# Tuning an antibody Fv against a ribosomal protein L9 domain

The target is a ribosomal protein L9 domain-containing protein from a marine metagenome.

Target sequence: MVEVARGYARNYLVPQGLAVEAGSGMTAQAEAMQRKRALQAAADKTEAEESAARLEGLVVQVAAKASEAGRLFGSVGVVEVVSALVDQFGLEVDRGQVSGDPVKDLGTHGFTVRLHPEVDLQVSVEVQAEE

Starting Fv, numbered sequentially along each chain: VH: QVQLQQSGAELVKPGASVKLSCKASGYDFTKHFIYWVKQRPGQGLEWIGEILALSGKTNFNEKFKSKATLTVDKSSSTAYMQLSSLTSEDSAVYYCTRRGAFYYWGQGTLVTVSA VL: DIQMTQSPASLSVSVGETVTITCRASENVYANLAWYQQKQGKSPQLLVYAANKLKDGVPSRFSGSGSGTQYSLKINSLQSEDFGSYYCQHNRHYSSTFGGGTKLEIK

Structure prediction before any mutation:
């Protein structure tokens, strides 16, 4: 039981060529793995910040069927916003990264895109009448 | 109260280089692109390129790739543009701006290239 | 690169008239189009962003419209302070291009 748990800990060796024995090298391995994860997390955040900065001030276009009063017959939500982000800006995100209330009227509405746990992008979505 | 303060006018000789500065204040300099725009006397606006202060990542209008070099100094919140191998075609006002729809403009730096 | 064709290049008009300036993009810019006013000797100033949104403080006599590849700036009932140069601009995907400009002069 304990030996199997220690085996799992050793399987997280850093691929930087550090080879350590079980027990005596586990602190060094753990520190090396922590350092690698921190470097990757910083790089991922930086890429998210670059994406957010590139999309600053841009408006996402979504077409939907509406009455003459501007009320949508359906709604515009996360699914439509995700599709528009890919199509218009090449930004690939999962539906779980986008939040906002479903929209039932034409006009400008706000959605939030979580690019990274520490990086949110606020997007303006313009809902326009479909012909 | 975002402000972009640009360096003063430059009079330079053909073949030389010049380095223009754009000091930013009133926001987190590292989180935003700085854009550069050229305007020759009596002519329109041309986008030169952009730099993200956080990473130093740049993108350029192809026309300016060999002419302009963009850098930043994060500690002073200052963006720089170096123009190399100057010719009379480089005589212009150069602006720095911030944000995709350019909400914030520097006051411009006049560069005059004169033999 | 997306090319922006702006027209007319110049206009000579009187105070009180209504003016329309147009801008055509070589491909869809998804309403990521801005309009700027530049007075002689000054930096450009943003008037309209996202094709039809007025920047705070811009008079309501200015309006923007359009979609896809065709966009317009309309100035109703010109005032003396409206004379100057006007530029459209797209800012889509890692690049930006300005239209050639429109010089608006008093007749």

All structures and changes in binding described here come from prediction, not measurement.

## The CDR1 loops and their neighbors

The first step combines VH N59R with VL N32Y and A50K, and is predicted to diminish binding sharply. In the starting design, VL N32 hydrogen-bonds to the target's V59 backbone and rests against its L58 and F89, while VL A50 lies against V59. VH N59 only grazes target R54. The variant cannot be placed reliably, so crowding by the larger side chains is only a guess.

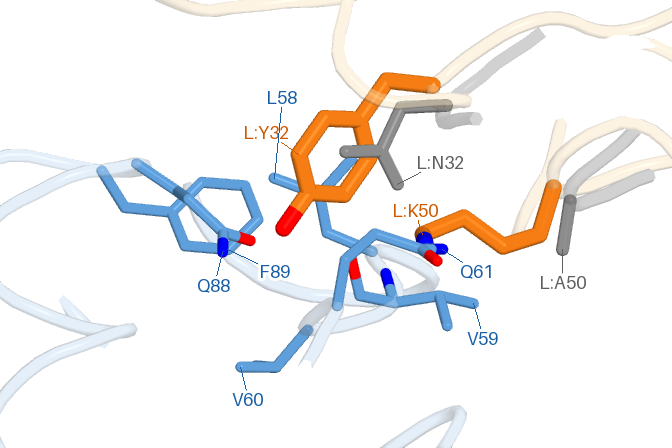
VL N32Y and A50K near target L58, V59 and F89, with the variant overlaid on the earlier pose (old side chains gray, new ones orange, target residues blue). Each close-up shows one of several predicted models, with close polar atoms joined by dashes; some don't hold up in repeat predictions, and the text doesn't count them.

Next, VH H32Y and N59G together are predicted to boost binding. Tyrosine lies against target E56, where histidine made a hydrogen bond, and glycine gives up the faint contact with target R54. VH R99 gains a hydrogen bond to that arginine's backbone, while VH R98 loses its salt bridge to target E56 and VL H93 lets go of target F89. This mixed exchange does not clearly explain the gain. Both replacements enter the working design.

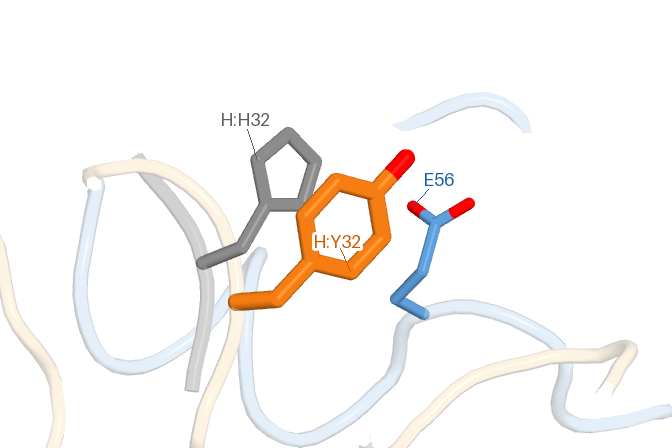
VH H32Y beside target E56.

VH A101R with VL H93L is predicted to be tolerated, leaving binding about the same. Like the alanine, the arginine only skims the target's loop around G57. Leucine reaches target F89, which histidine no longer holds, but the pair brings no net benefit and neither is kept.

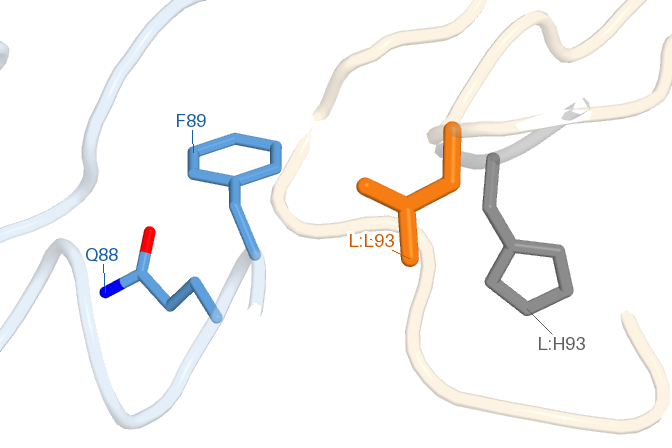
VL H93L near target Q88 and F89.

Combining VH K57M with VL N32S and R92K is predicted to be severely damaging. In the working design, VH K57 lies against target E50, and VL N32 and R92 hydrogen-bond to the target backbone at V59 and Q88, respectively. Shorter or different polar groups may miss those partners, though the variant's placement is too uncertain to tell.

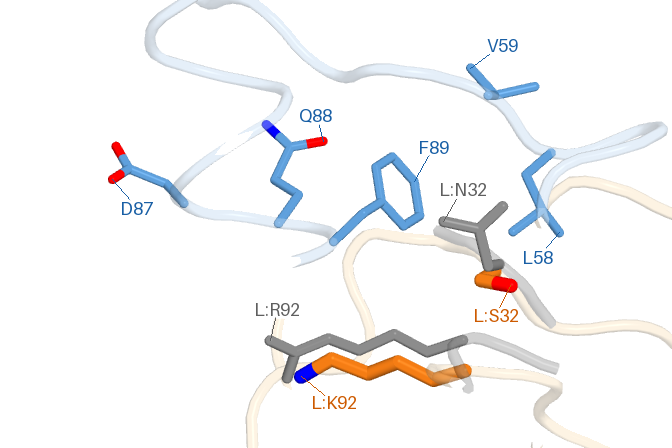
VL N32S and R92K near target V59, Q88 and F89, with the variant overlaid on the earlier pose.

## The CDR3 loops and the target's helices

A step carrying VH L54R, VH G100S and VL Y94E is predicted to diminish binding. The new arginine keeps leucine's contact with target E49 and adds a salt bridge, while serine, like glycine, hardly reaches target E56. Glutamate still touches target R54 but forms no salt bridge with it. Losing the broad tyrosine ring may outweigh the new charge pair, although the contacts do not settle this.

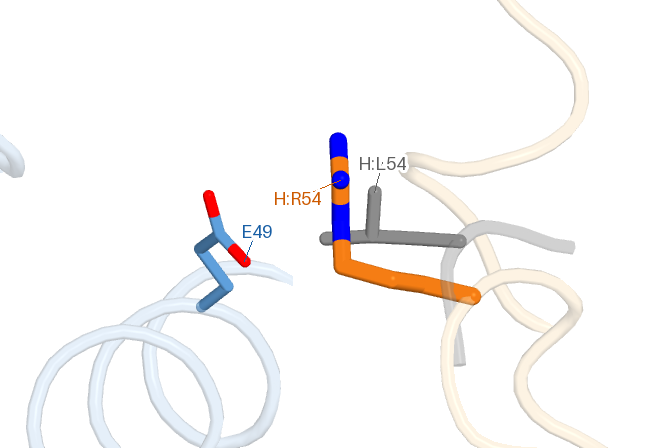
VH L54R beside target E49.

VH R99K, VL R92Y and VL H93L are predicted to be advantageous as a set. Lysine preserves the hydrogen bond to the target's R54 backbone. Tyrosine preserves the one to its Q88 backbone and adds contact with F89. Leucine, unlike the detached histidine, nestles against target R35, K36, L39 and F89.

Better nonpolar coverage of target F89 is a plausible explanation. VL H93L brought no gain when paired with VH A101R, so its value may depend on its neighbors. All three replacements join the working design.

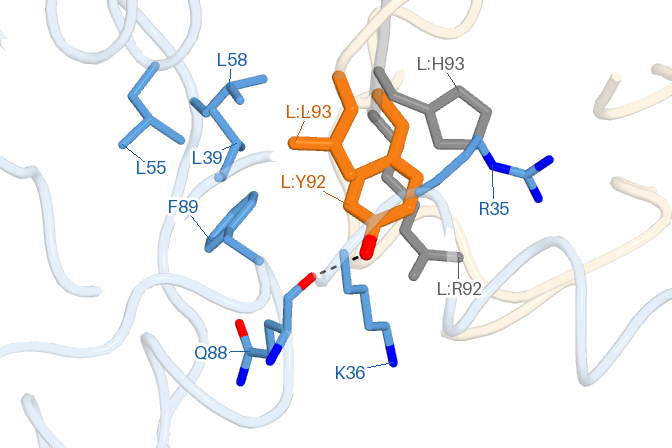
VL R92Y and H93L among target R35, K36, L39, Q88 and F89, with the old binder overlaid on the new pose.

## The VL face and the aromatic side chains

With VL Y30F, N32S and K53R, the prediction is for greatly diminished binding. Phenylalanine stays against target Q88 but lacks tyrosine's hydroxyl, and the hydrogen bond to target K36 disappears. Serine loses both of asparagine's partners, target L58 and the V59 backbone, and the Fv shifts. Arginine maintains lysine's hydrogen bond to target T108 and salt bridge to E126, so suspicion falls on the other two replacements.

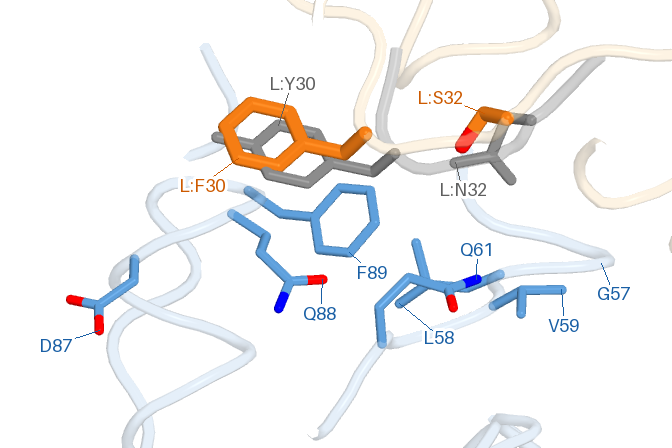
VL Y30F and N32S near target L58, V59 and Q88.

The next step, VL E27Q, Y30L and Y94F, is predicted to be damaging. Neutral glutamine drops the salt bridge to target R35. Leucine keeps contact with target Q88 but loses the hydrogen bond to K36. Phenylalanine stays by target R54, without tyrosine's hydrogen bond to the A38 backbone or its contact with A38 and L39. Together these losses loosen the hold on the target's R35–L39 stretch, which may account for the decline.

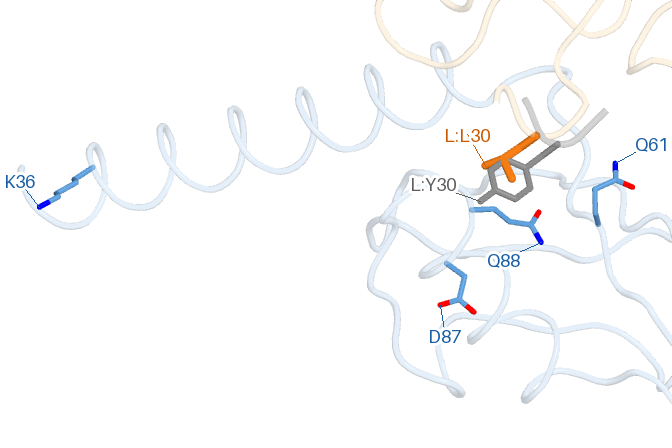
VL Y30L near target K36 and Q88.

A steep fall in binding is predicted for VH F33G with VL N91L and Y94S. The working design sets VH F33 against target A53 and R54, and VL Y94 against A38, L39 and R54. VL N91 merely brushes target L58. No dependable arrangement emerges for the variant, but removing both rings around target R54 is a likely cost.

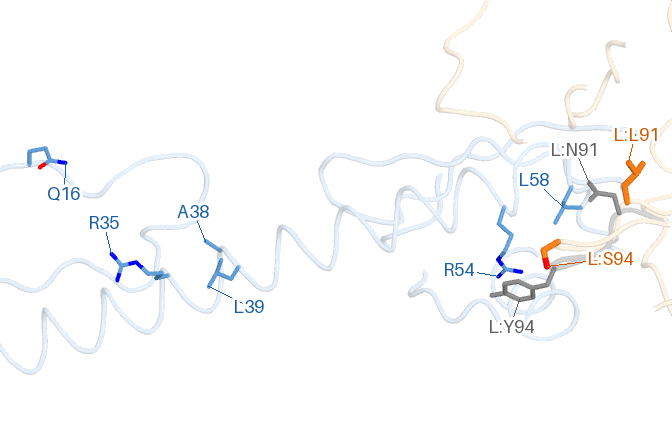
VL Y94S and N91L near target A38, L39, R54 and L58.

VL N32F, K53S and Y92F are predicted to be highly damaging together. Phenylalanine at VL 32 meets target L55 and F89 instead of L58 and the V59 backbone. Serine is too short and uncharged to retain the links to target T108 and E126. As the Fv moves, VL F92 ends up against target M1, leaving Q88 and F89. VL L93 also loses target F89, and VH K57 comes close to the like-charged target R54. The new nonpolar contacts appear to be poor substitutes for the polar anchors.

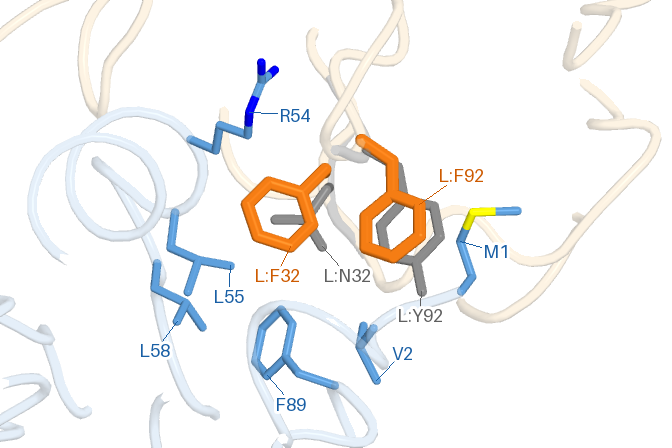
VL N32F and Y92F near target M1, L55, L58 and F89, with the old binder overlaid on the new pose.

Bringing together VH Y32N, VL Y30Q and VL N32V is predicted to diminish binding substantially. The VH asparagine hydrogen-bonds to target E56 in place of the ring contact, and VH R98 regains its salt bridge there. Glutamine touches target Q88 and F89 but loses the bond to K36. Valine touches target F89, abandoning L58, and its side chain cannot hydrogen-bond to the V59 backbone. Extra polar bonds at target E56 seem unable to make up for these losses.

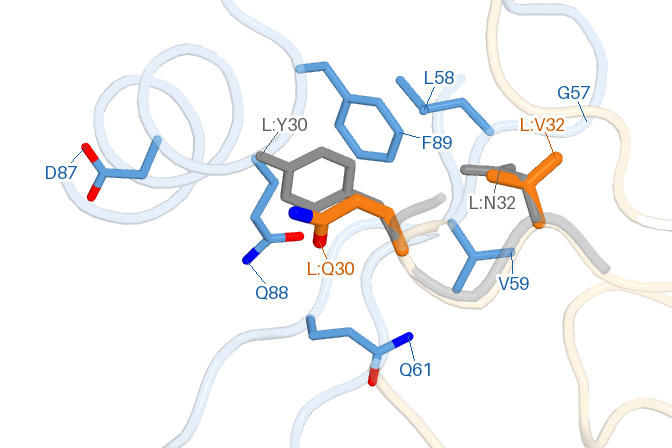
VL Y30Q and N32V near target L58, V59, Q88 and F89.

## VH position 33 and the surface around target R54

VH F33L and G100E, combined with VL E27M, are predicted to be strongly damaging. Leucine still meets target A53 and R54, but methionine cannot keep the salt bridge to target R35. The new glutamate presses against target E56, where glycine hardly reached, and the two negative charges may repel. The Fv shifts, separating VH Y32 from target E56 and VL N32 from target L58.

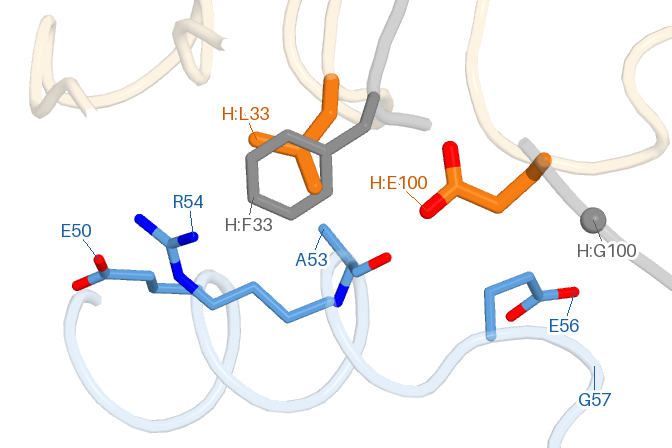
VH F33L and G100E near target A53, R54 and E56.

For VH F33D with VL L93I and Y94W, binding is predicted to diminish markedly. Aspartate scarcely reaches target A53 and R54, despite a charge that complements arginine. Isoleucine retains only target F89 among leucine's partners, and tryptophan only target R54 among tyrosine's. In the shifted complex, VH L52 also leaves target A53 and VL N32 leaves target L58. Shape seems to matter here, beyond charge or hydrophobicity.

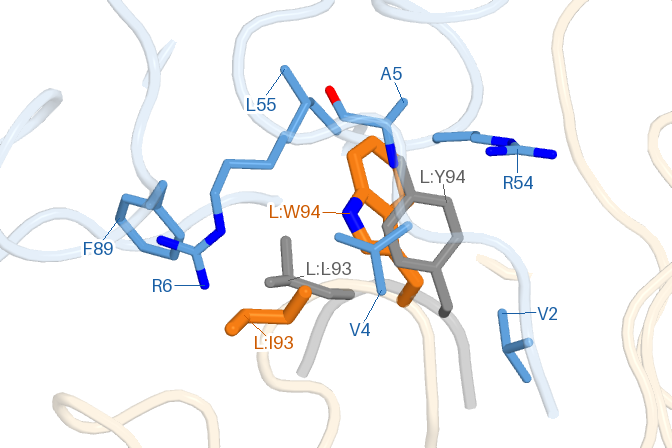
VL Y94W and L93I near target R54, L55 and F89.

VH F33Y with VL A31G and A50V is predicted to boost binding. Tyrosine keeps the ring against target A53 and R54 and adds a hydrogen bond to R54. Valine makes firm contact with target V59, which alanine now only skims, and VL K53 settles against target T108. Glycine, like the alanine before it, stays marginal near target Q61. The added hydrogen bond and snugger fit could each contribute, and all three replacements are kept.

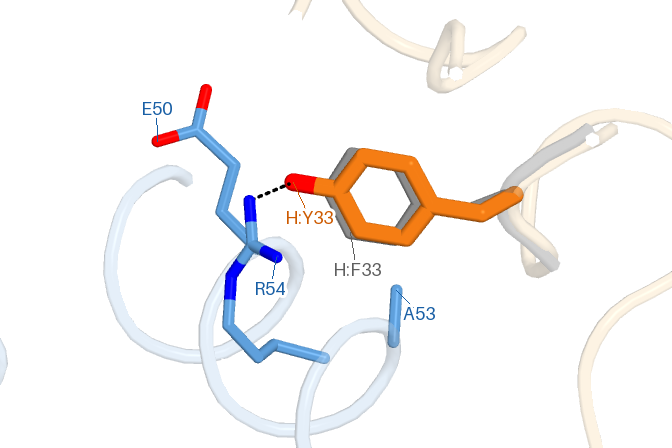
VH F33Y beside target E50, A53 and R54.

## What this target wants

That last working design is the best overall, with a confidently modeled interface and far better predicted binding than the start. It carries VH H32Y, F33Y, N59G and R99K, and VL A31G, A50V, R92Y and H93L.

Final sequence: VH: QVQLQQSGAELVKPGASVKLSCKASGYDFTKYYIYWVKQRPGQGLEWIGEILALSGKTGFNEKFKSKATLTVDKSSSTAYMQLSSLTSEDSAVYYCTRKGAFYYWGQGTLVTVSA VL: DIQMTQSPASLSVSVGETVTITCRASENVYGNLAWYQQKQGKSPQLLVYVANKLKDGVPSRFSGSGSGTQYSLKINSLQSEDFGSYYCQHNYLYSSTFGGGTKLEIK

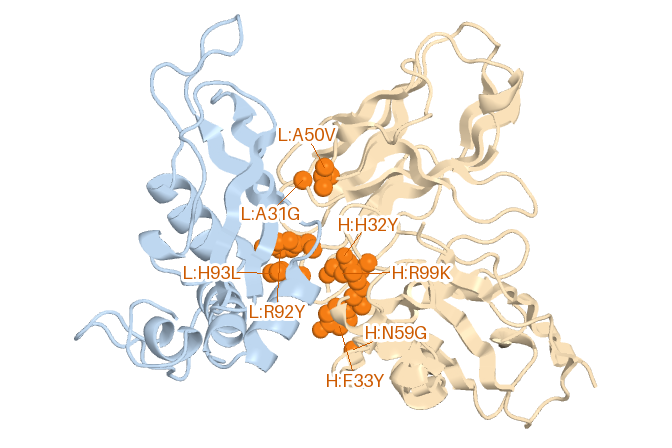
The whole final complex, with the target pale blue, the binder pale orange and side chains that differ from the start shown as orange spheres.

Because replacements always came in groups, individual preferences remain inferences. Around target R54, the predictions favor tyrosines at VH 33 and VL 94, a salt bridge from VH E50, and a backbone hydrogen bond from a long basic residue at VH 99. Nearby, VH Y32 covers target E56, VH L52 and L54 lie along the target's E49–A53 helix, and VH K57 pairs with target E50.

At target L58 and V59, the predictions favor asparagine at VL 32 for its hydrogen bond to the backbone, a compact nonpolar residue at VL 50, and a long basic one at VL 53 to reach target T108. Target Q88 and F89 suit VL Y30, Y92 and L93. The contacts with the target's R35–L39 stretch are absent from the final model, making them a less certain goal.

The changes to avoid are those that recur with weaker predicted binding: replacing VL N32, Y30 or Y94, removing the charge at VL 27, or taking the ring from VH 33. An acidic side chain against target E56 also looks risky. Overall, the predictions favor adding close contact while preserving hydrogen bonds to the target's backbone.